A phenylalanine on a β-strand, with aliphatic side chains and several carboxylates nearby, marked the site on this target, the N-terminal domain of a bacterial ATP synthase F1 delta/epsilon subunit. All structures and binding effects here were computed, and none was measured.

The target: MKEFSLTVSSPDGNIFSGKAVFLSLRGADGDLAVLADHAPFVTSVQPCICCFELQDGTEKALRIGGGLLTVAKNNVTLLSSSCTEEKTE

The starting nanobody: QVQLVESGGGLVQAGGTLKLSCAASGSISSLLAMAWYRQAPGKQRELVASILRDGFTEYADSVKGRFTISKDNAENTLYLRMNSLKPEDTAVYYCKAHEQGPDSVASYWGQGTQVTVSS

Structure prediction before any mutation:
């Protein structure tokens, strides 16, 4: 599966930096997801559970506060006011 | 809660075509993403193709140009059309749905359908 670079940061530092194949979270206008080569956009992020998946099938979930998601080709950056690990269902 | 049932697997000669279906027990139009995975004997499950709610798709490099993921919201069915099949495509194929809520995420999986490609 084609990958994108994902950086997740909070005021406490980098929470994740690596490659991912899928990301989902809640943007300003509702839930959204990102795959590689997604069209560029920027959105504010609402408090939510952010889920992302790695190439090896590992799923990760973070409870995040508000923030900003930037998607530019295959560079995805999430800045959030807080991040806490969450268990996936 | 979404139940997923795959069908359309079988035995086919190399170079052949199959179309897999994944029937959902409820509406798929609101699901944030759906995908096909496969697992060959003795290997880890791997992501094959994904489709987002807005119709955007992405594929594993090994199947790009040969496989097409699609969905029919009216029939609540996800599809995988597989062309130019190779013996290395032999696997159990699984349908997955990703549901996103404000305080929860959930993944739903089908039982799988066997695809066997003979040389």
């Amino acid at each position: 599966m084609k990958e994108f670079s994902l950086t997740v940061s909070s005021p406490d530092g980098n929470i994740f930096s690596g490659k991912a194949v899928f990301l989902s979270l809640r943007g300003a206008d509702g839930d959204l997801a990102v795959l590689a080569d997604h069209a560029p956009f920027v959105t504010s992020v609402q408090p939510c559970i952010c889920c992302f998946e790695l190439q090896d099938g590992t799923e990760k979930a973070l409870r995040i506060g508000g923030g900003l998601l930037t998607v530019a080709k295959n560079n995805v950056t999430l800045l959030s006011s807080s991040c806490t690990e969450e268990k996936t269902e | 809660q979404v139940q997923l049932v795959e069908s359309g697997g079988g035995l086919v000669q190399a170079g052949g075509t199959l179309k897999l279906s994944c029937a959902a027990s409820g509406s798929i139009s609101s699901l944030l993403a759906m995908a096909w995975y496969r697992q060959a004997p003795g290997k880890q499950r791997e992501l094959v193709a994904s489709i987002l709610r807005d119709g955007f798709t992405e594929y594993a490099d090994s199947v790009k140009g040969r496989f097409t993921i699609s969905k029919d919201n009216a029939e609540n069915t996800l599809y995988l059309r597989m062309n130019s099949l190779k013996p290395e495509d032999t696997a159990v194929y699984y349908c997955k749905a990703h549901e996103q809520g404000p305080d929860s995420v959930a993944s739903y999986w089908g039982q799988g359908t066997q695809v066997t490609v003979s040389s």

Numbering runs sequentially along each chain rather than by an antibody scheme, and residues are the binder's unless assigned to the target. Initially, CDR1 lay against target Phe22 and the Asp31 strand, while CDR2 covered target Leu35. CDR3 reached target Ser24 and Ile49 and formed salt bridges through Lys96 and Asp103.

The first variant, Gln100Trp+Pro102Ile in CDR3, was predicted to fall far behind the starting design. Gln100 had hydrogen-bonded to target Ser24 and the Ile49 backbone, whereas Pro102 only grazed the surface. No reliable complex emerged, perhaps because a rigid indole could not reproduce those bonds or the loop needed its proline.

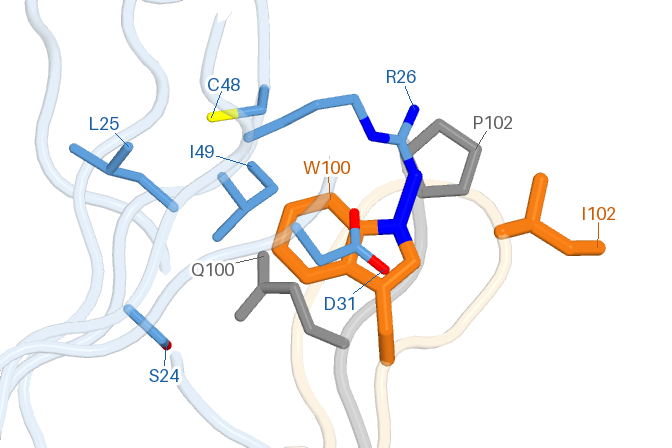
Gln100Trp+Pro102Ile near target Ser24, Asp31 and Ile49, with old side chains gray, new ones orange and target residues blue. Dashes in these pictures mark polar contacts in a single prediction; the text goes by what most predictions agree on, which may be fewer bonds.

With Phe56His+Glu58Tyr in CDR2, the modelled association deteriorated. Phe56 had rested on target Leu35, Asp37 and His38, but the more polar histidine found no stable contact. Tyr58 kept target Leu35, lost Met1 and removed a negative charge near Asp37, evidently without compensating.

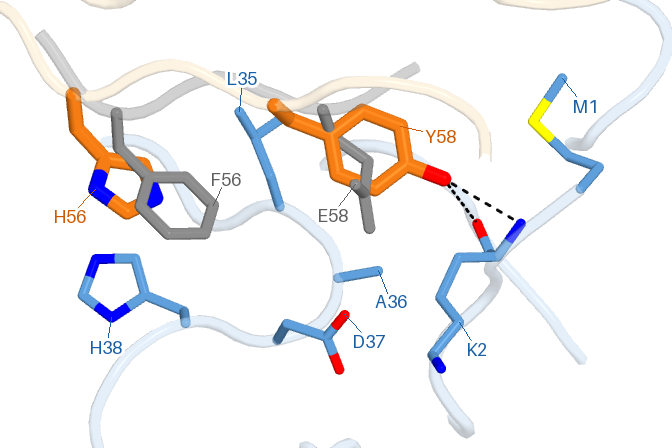
Phe56His+Glu58Tyr beside target Met1, Leu35, Asp37 and His38.

One would have expected Ala106Gly+Ser107Gly to bind much more weakly than the running best. Neither original residue contributed much directly, and Gly107 even gained a backbone hydrogen bond to target Glu59. However, His98 lost its bond to target Ser24 and packing thinned elsewhere, suggesting that adjacent glycines loosened CDR3.

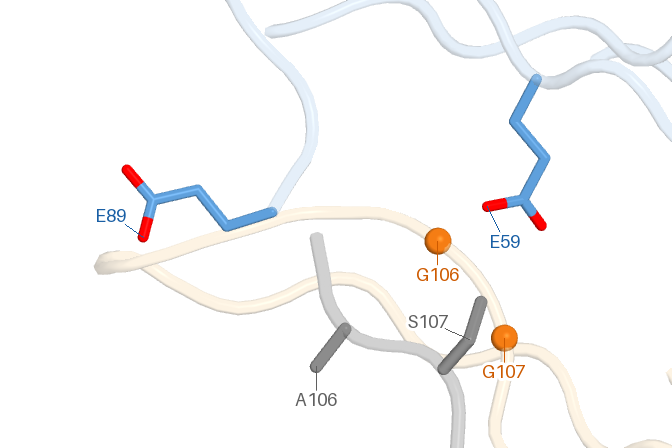
Ala106Gly+Ser107Gly near target Glu59 and Glu89.

Leu52Pro+Phe56Ile came out far behind in the predictions, with no dependable binding mode. Both original side chains had covered target Leu35, and Leu52 also met target Ala33. Proline may have distorted CDR2, while a β-branched isoleucine may have lacked the ring's reach.

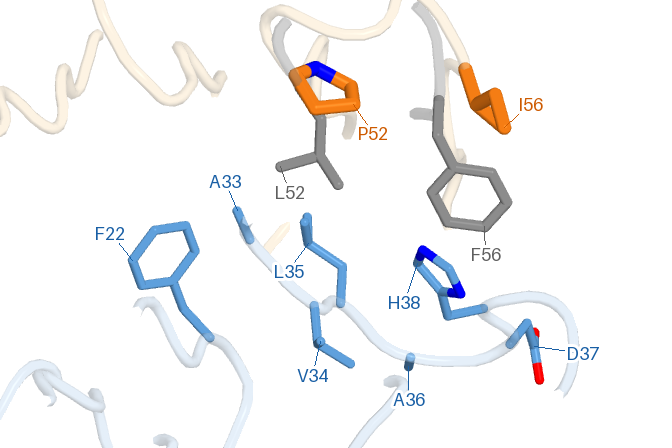
Leu52Pro+Phe56Ile around target Ala33, Leu35 and His38.

With Asp54Met+Val105Thr, the computed association worsened sharply and the nanobody could not be placed with confidence. Asp54 in CDR2 had only brushed target His38, while Val105 in CDR3 lay on target Ile49. A hydroxyl may have suited that nonpolar contact poorly, although Asp54 could have mattered for loop shape.

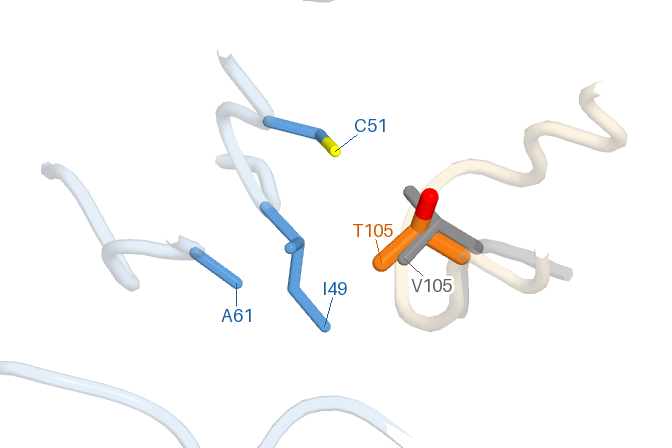
Val105Thr near target Ile49 and Cys51.

Lys96Glu+Val105Asn was expected to bind far more weakly and likewise gave no credible complex. Lys96 had formed salt bridges with target Glu53 and Glu59, so the reversal presumably turned attraction into repulsion. Asparagine also put a polar group where valine had met target Ile49.

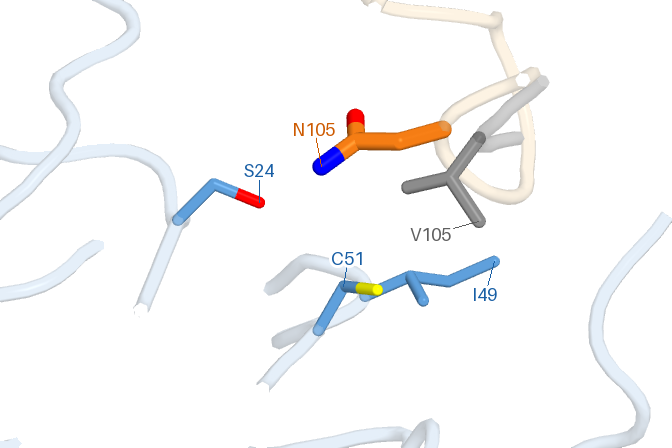
Val105Asn, laid onto the earlier design's pose, near target Ser24, Ile49 and Cys51.

Glu58Ser+Gln100Arg was predicted to come out ahead, and became the running best. Arg100 kept glutamine's hydrogen bonds, lay along target Ser24 and Leu25, and added a salt bridge to target Asp31. Ser58 still touched target Leu35 without placing a carboxylate near Asp37. Framework Gln44 gained a bond to target Asp56, although His98 lost its own to target Ser24. Either substitution could have supplied the gain.

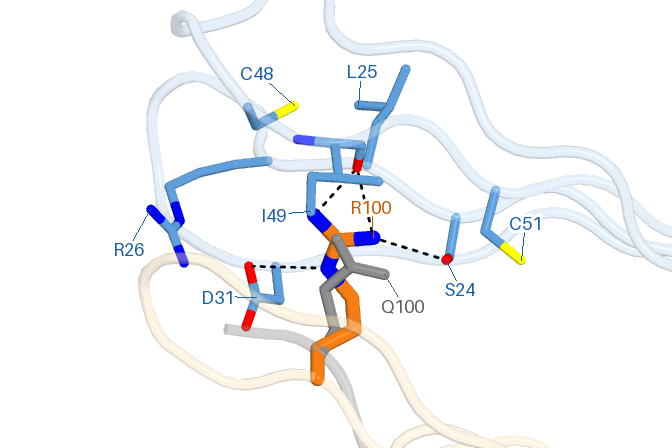
Gln100Arg among target Ser24, Leu25, Asp31 and Ile49.

With Ala33Arg+Ser58Ala, the modelled association weakened. Arg33 in CDR1 retained alanine's contact with target Phe22 and added a salt bridge to target Glu53, while Ala58 stayed on target Leu35. But Leu32 left target Ala33 and Gln44 left target Asp56, so the new ion pair may have come at the price of a shifted fit.

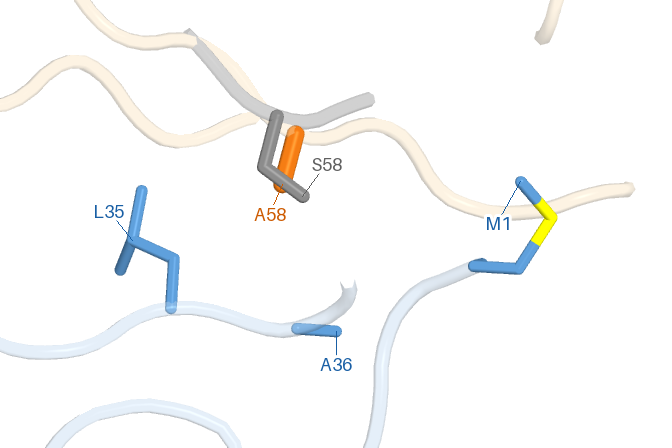
Ser58Ala near target Met1 and Leu35.

Arg100Ser+Gly101Ser was expected to bind much less tightly. Both serines merely skimmed target Asp31. The arginine's network disappeared, as did the backbone hydrogen bonds from positions 101 and 102 to target Arg26. Serine was probably too short, and replacing glycine may also have altered the turn.

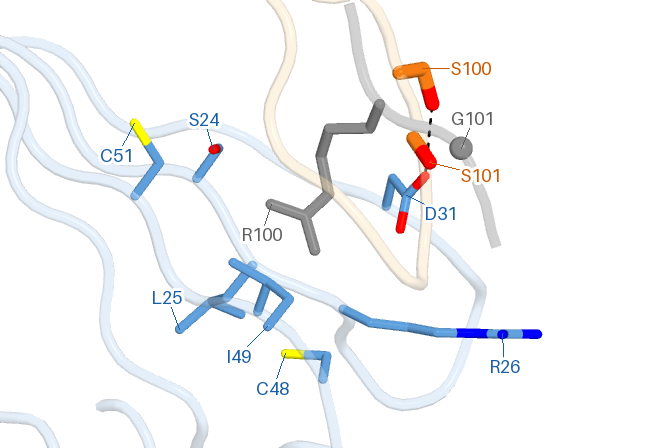
Arg100Ser+Gly101Ser near target Ser24, Arg26 and Asp31.

Ala33Val+Ser104Gln ranked behind the running best in the modelling. Valine touched target Phe22 just as alanine had, and position 104 remained marginal to target Ile49. The added bulk bought no new partner, and elsewhere contacts were both gained and lost, leaving the cause unclear.

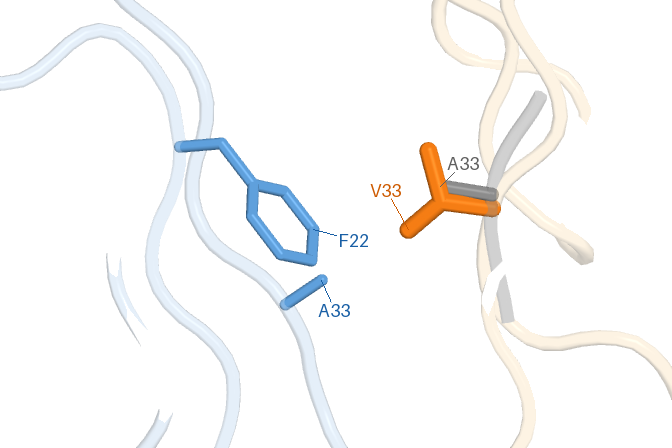
Ala33Val beside target Phe22 and Ala33.

With Ser58Asp+Arg100Gln, the predicted association deteriorated greatly. Glutamine preserved hydrogen bonds to target Ser24 and Ile49 but gave up the Asp31 salt bridge, while Asp58 returned a negative charge to the neighborhood of target Asp37. This essentially undid both earlier electrostatic changes, the likely reason for the drop.

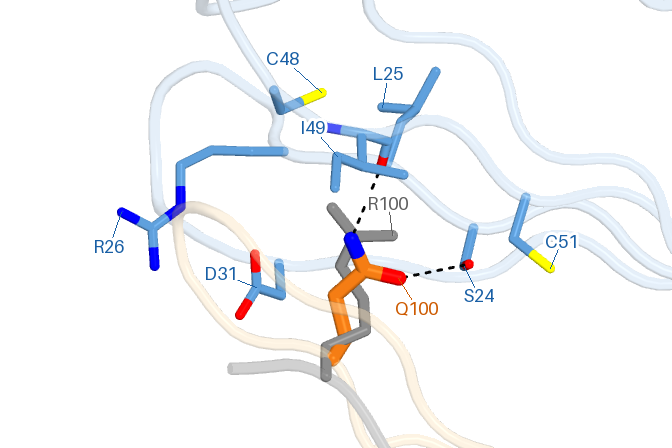
Arg100Gln among target Ser24, Asp31 and Ile49.

Ala33Tyr+Phe56Met was expected to bind more tightly, and both substitutions were carried forward. Where alanine had reached only target Phe22, tyrosine also spanned Leu35 and Glu53, a mixed surface suited to a ring bearing a hydroxyl. Met56 retained phenylalanine's contacts with target Leu35 and His38. Leu52 joined in on target Phe22, and His98 regained target Ser24. The tyrosine seemed the likelier contributor, though it was never tested alone.

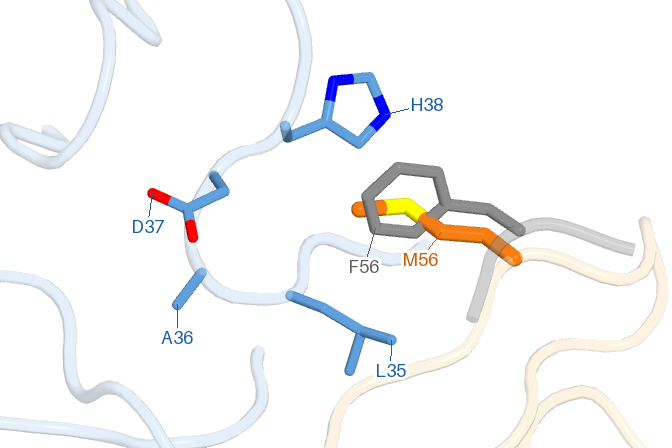
Phe56Met against target Leu35 and His38.

Tyr33Asp+Pro102Arg was computed to land far behind. Asp33 kept only target Phe22, surrendering the ring's wider coverage and presumably sitting uneasily near target Glu53. Arg102, like the proline, hardly touched target Arg26. Framework contacts with target Gln55 and Asp56 also fell away.

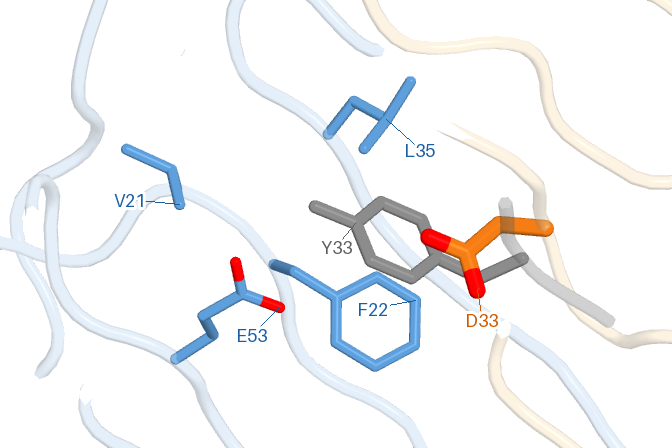
Tyr33Asp near target Phe22, Leu35 and Glu53.

With Arg53Tyr+His98Ser, the modelled association suffered badly. His98 in CDR3 had fitted against target Phe22 and Cys51 while hydrogen-bonding to Ser24, a double role that serine was apparently too small to fill. Position 53 in CDR2 stayed peripheral, and Asp103 lost its salt bridge to target Arg63.

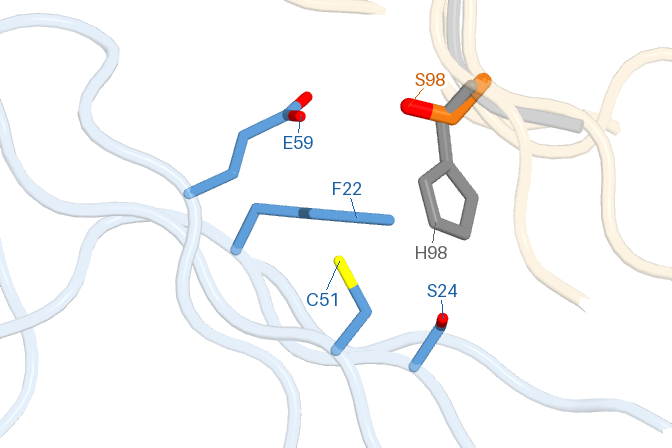
His98Ser near target Phe22, Ser24 and Cys51.

Gly101Ser+Val105Ala was expected to bind more weakly. Position 101 made no lasting contact before or after. Val105 had rested on target Ile49 and Thr88, with a backbone bond to Glu89, whereas alanine only grazed target Cys51. The Asp103 salt bridge went too, consistent with valine steadying this stretch of CDR3.

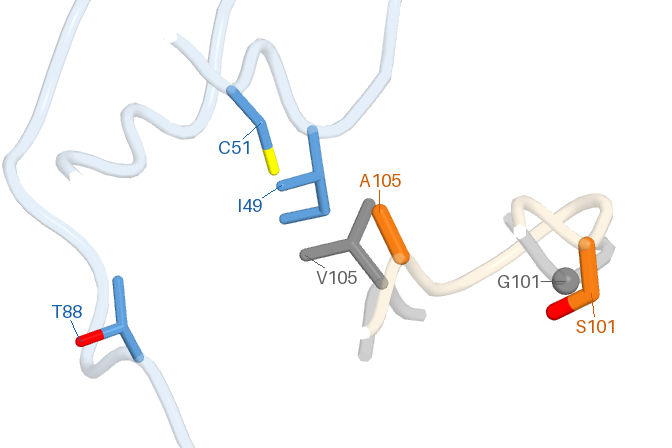
Gly101Ser+Val105Ala near target Ile49, Cys51 and Thr88.

Ala106Ser+Ser107Asn came out ahead in the predictions and became the running best. Position 106 still scarcely met target Glu89. Asn107 lay against target Glu59 in place of serine's hydrogen bond, and framework Trp109 now bonded to that carboxylate. This may have seated the base of CDR3 better, but such modest rearrangements did not fully explain the gain.

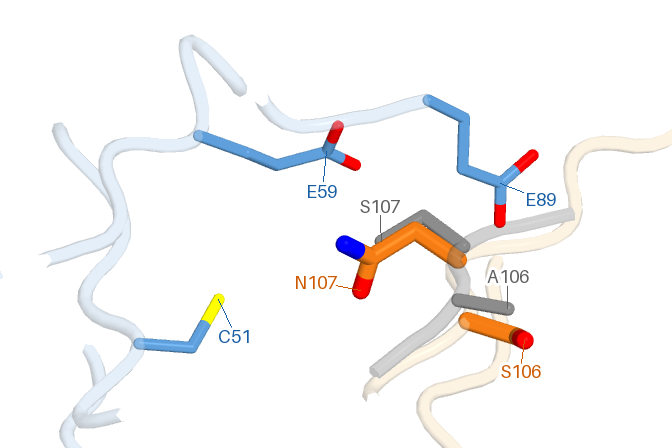
Ala106Ser+Ser107Asn near target Cys51, Glu59 and Glu89.

With Met56Tyr+Arg100Gln, the computed association declined steeply. Tyr56 held target Leu35 but lost His38. Gln100 again forfeited the salt bridge to target Asp31, along with contact with Leu25, and Tyr33 slipped off target Glu53. The repeated drop with glutamine pointed to the arginine's value, though a second substitution accompanied it each time.

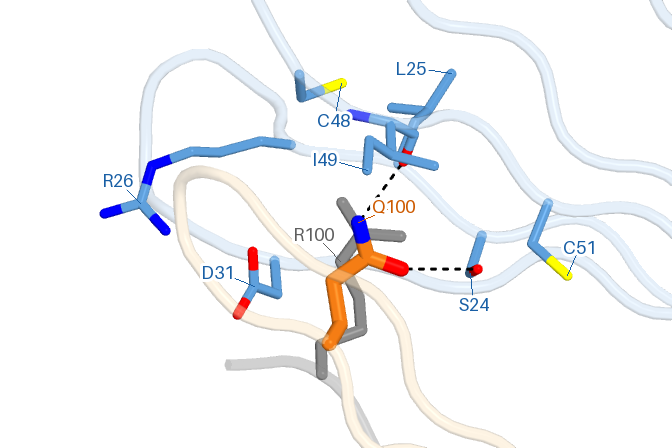
Arg100Gln beside target Ser24, Leu25 and Asp31.

Arg100Tyr+Pro102Asp was expected to bind less tightly than the running best. Tyr100 packed broadly and hydrogen-bonded to the backbone of target Arg26 and Ile49, while Asp102 added a salt bridge to that arginine. These apparently did not repay the loss of the Asp31 ion pair and the bonds to target Ser24.

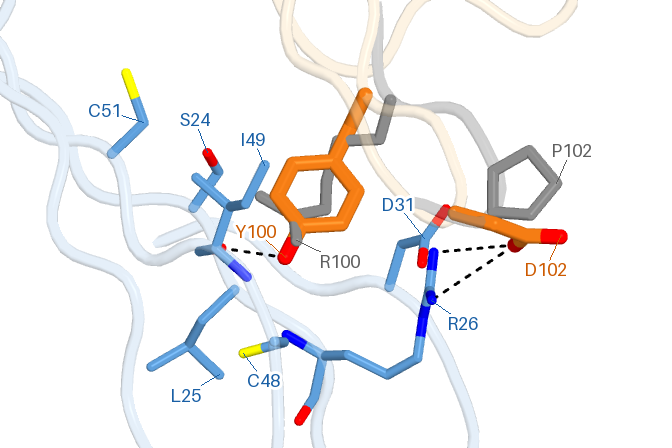
Arg100Tyr+Pro102Asp among target Ser24, Arg26, Asp31 and Ile49.

The best design overall was Ala33Tyr+Phe56Met+Glu58Ser+Gln100Arg+Ala106Ser+Ser107Asn. It had a confidently modelled interface and was predicted to bind far better than the start.

Its sequence: QVQLVESGGGLVQAGGTLKLSCAASGSISSLLYMAWYRQAPGKQRELVASILRDGMTSYADSVKGRFTISKDNAENTLYLRMNSLKPEDTAVYYCKAHERGPDSVSNYWGQGTQVTVSS

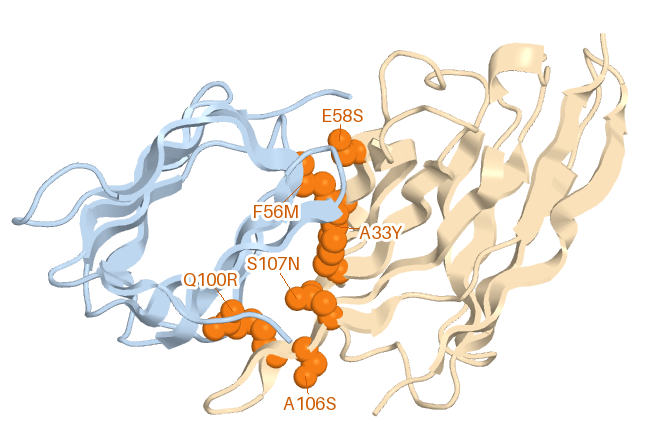
The whole final complex, with the target pale blue, the binder pale orange and side chains differing from the start as orange spheres.

Because substitutions came in pairs, preferences at single positions remained inferences. The predictions favored a nonpolar center over target Phe22 and Leu35, built from tyrosine at 33, leucine at 52 and methionine or phenylalanine at 56, with a small, neutral serine at 58. Around it they favored complementary charge: arginine at 100 for target Asp31, lysine at 96 for target Glu53 and Glu59, and aspartate at 103 for target Arg63. Histidine at 98 linked target Phe22 and Ser24, valine at 105 covered target Ile49, and Ser106 with Asn107 suited the base of CDR3.

They disfavored acids at 33, 58 or 96, smaller side chains at 98 or 100, smaller or polar ones at 105, proline at 52 and paired glycines at 106 and 107. A new salt bridge was no guarantee of better predicted binding when established contacts were lost along with it.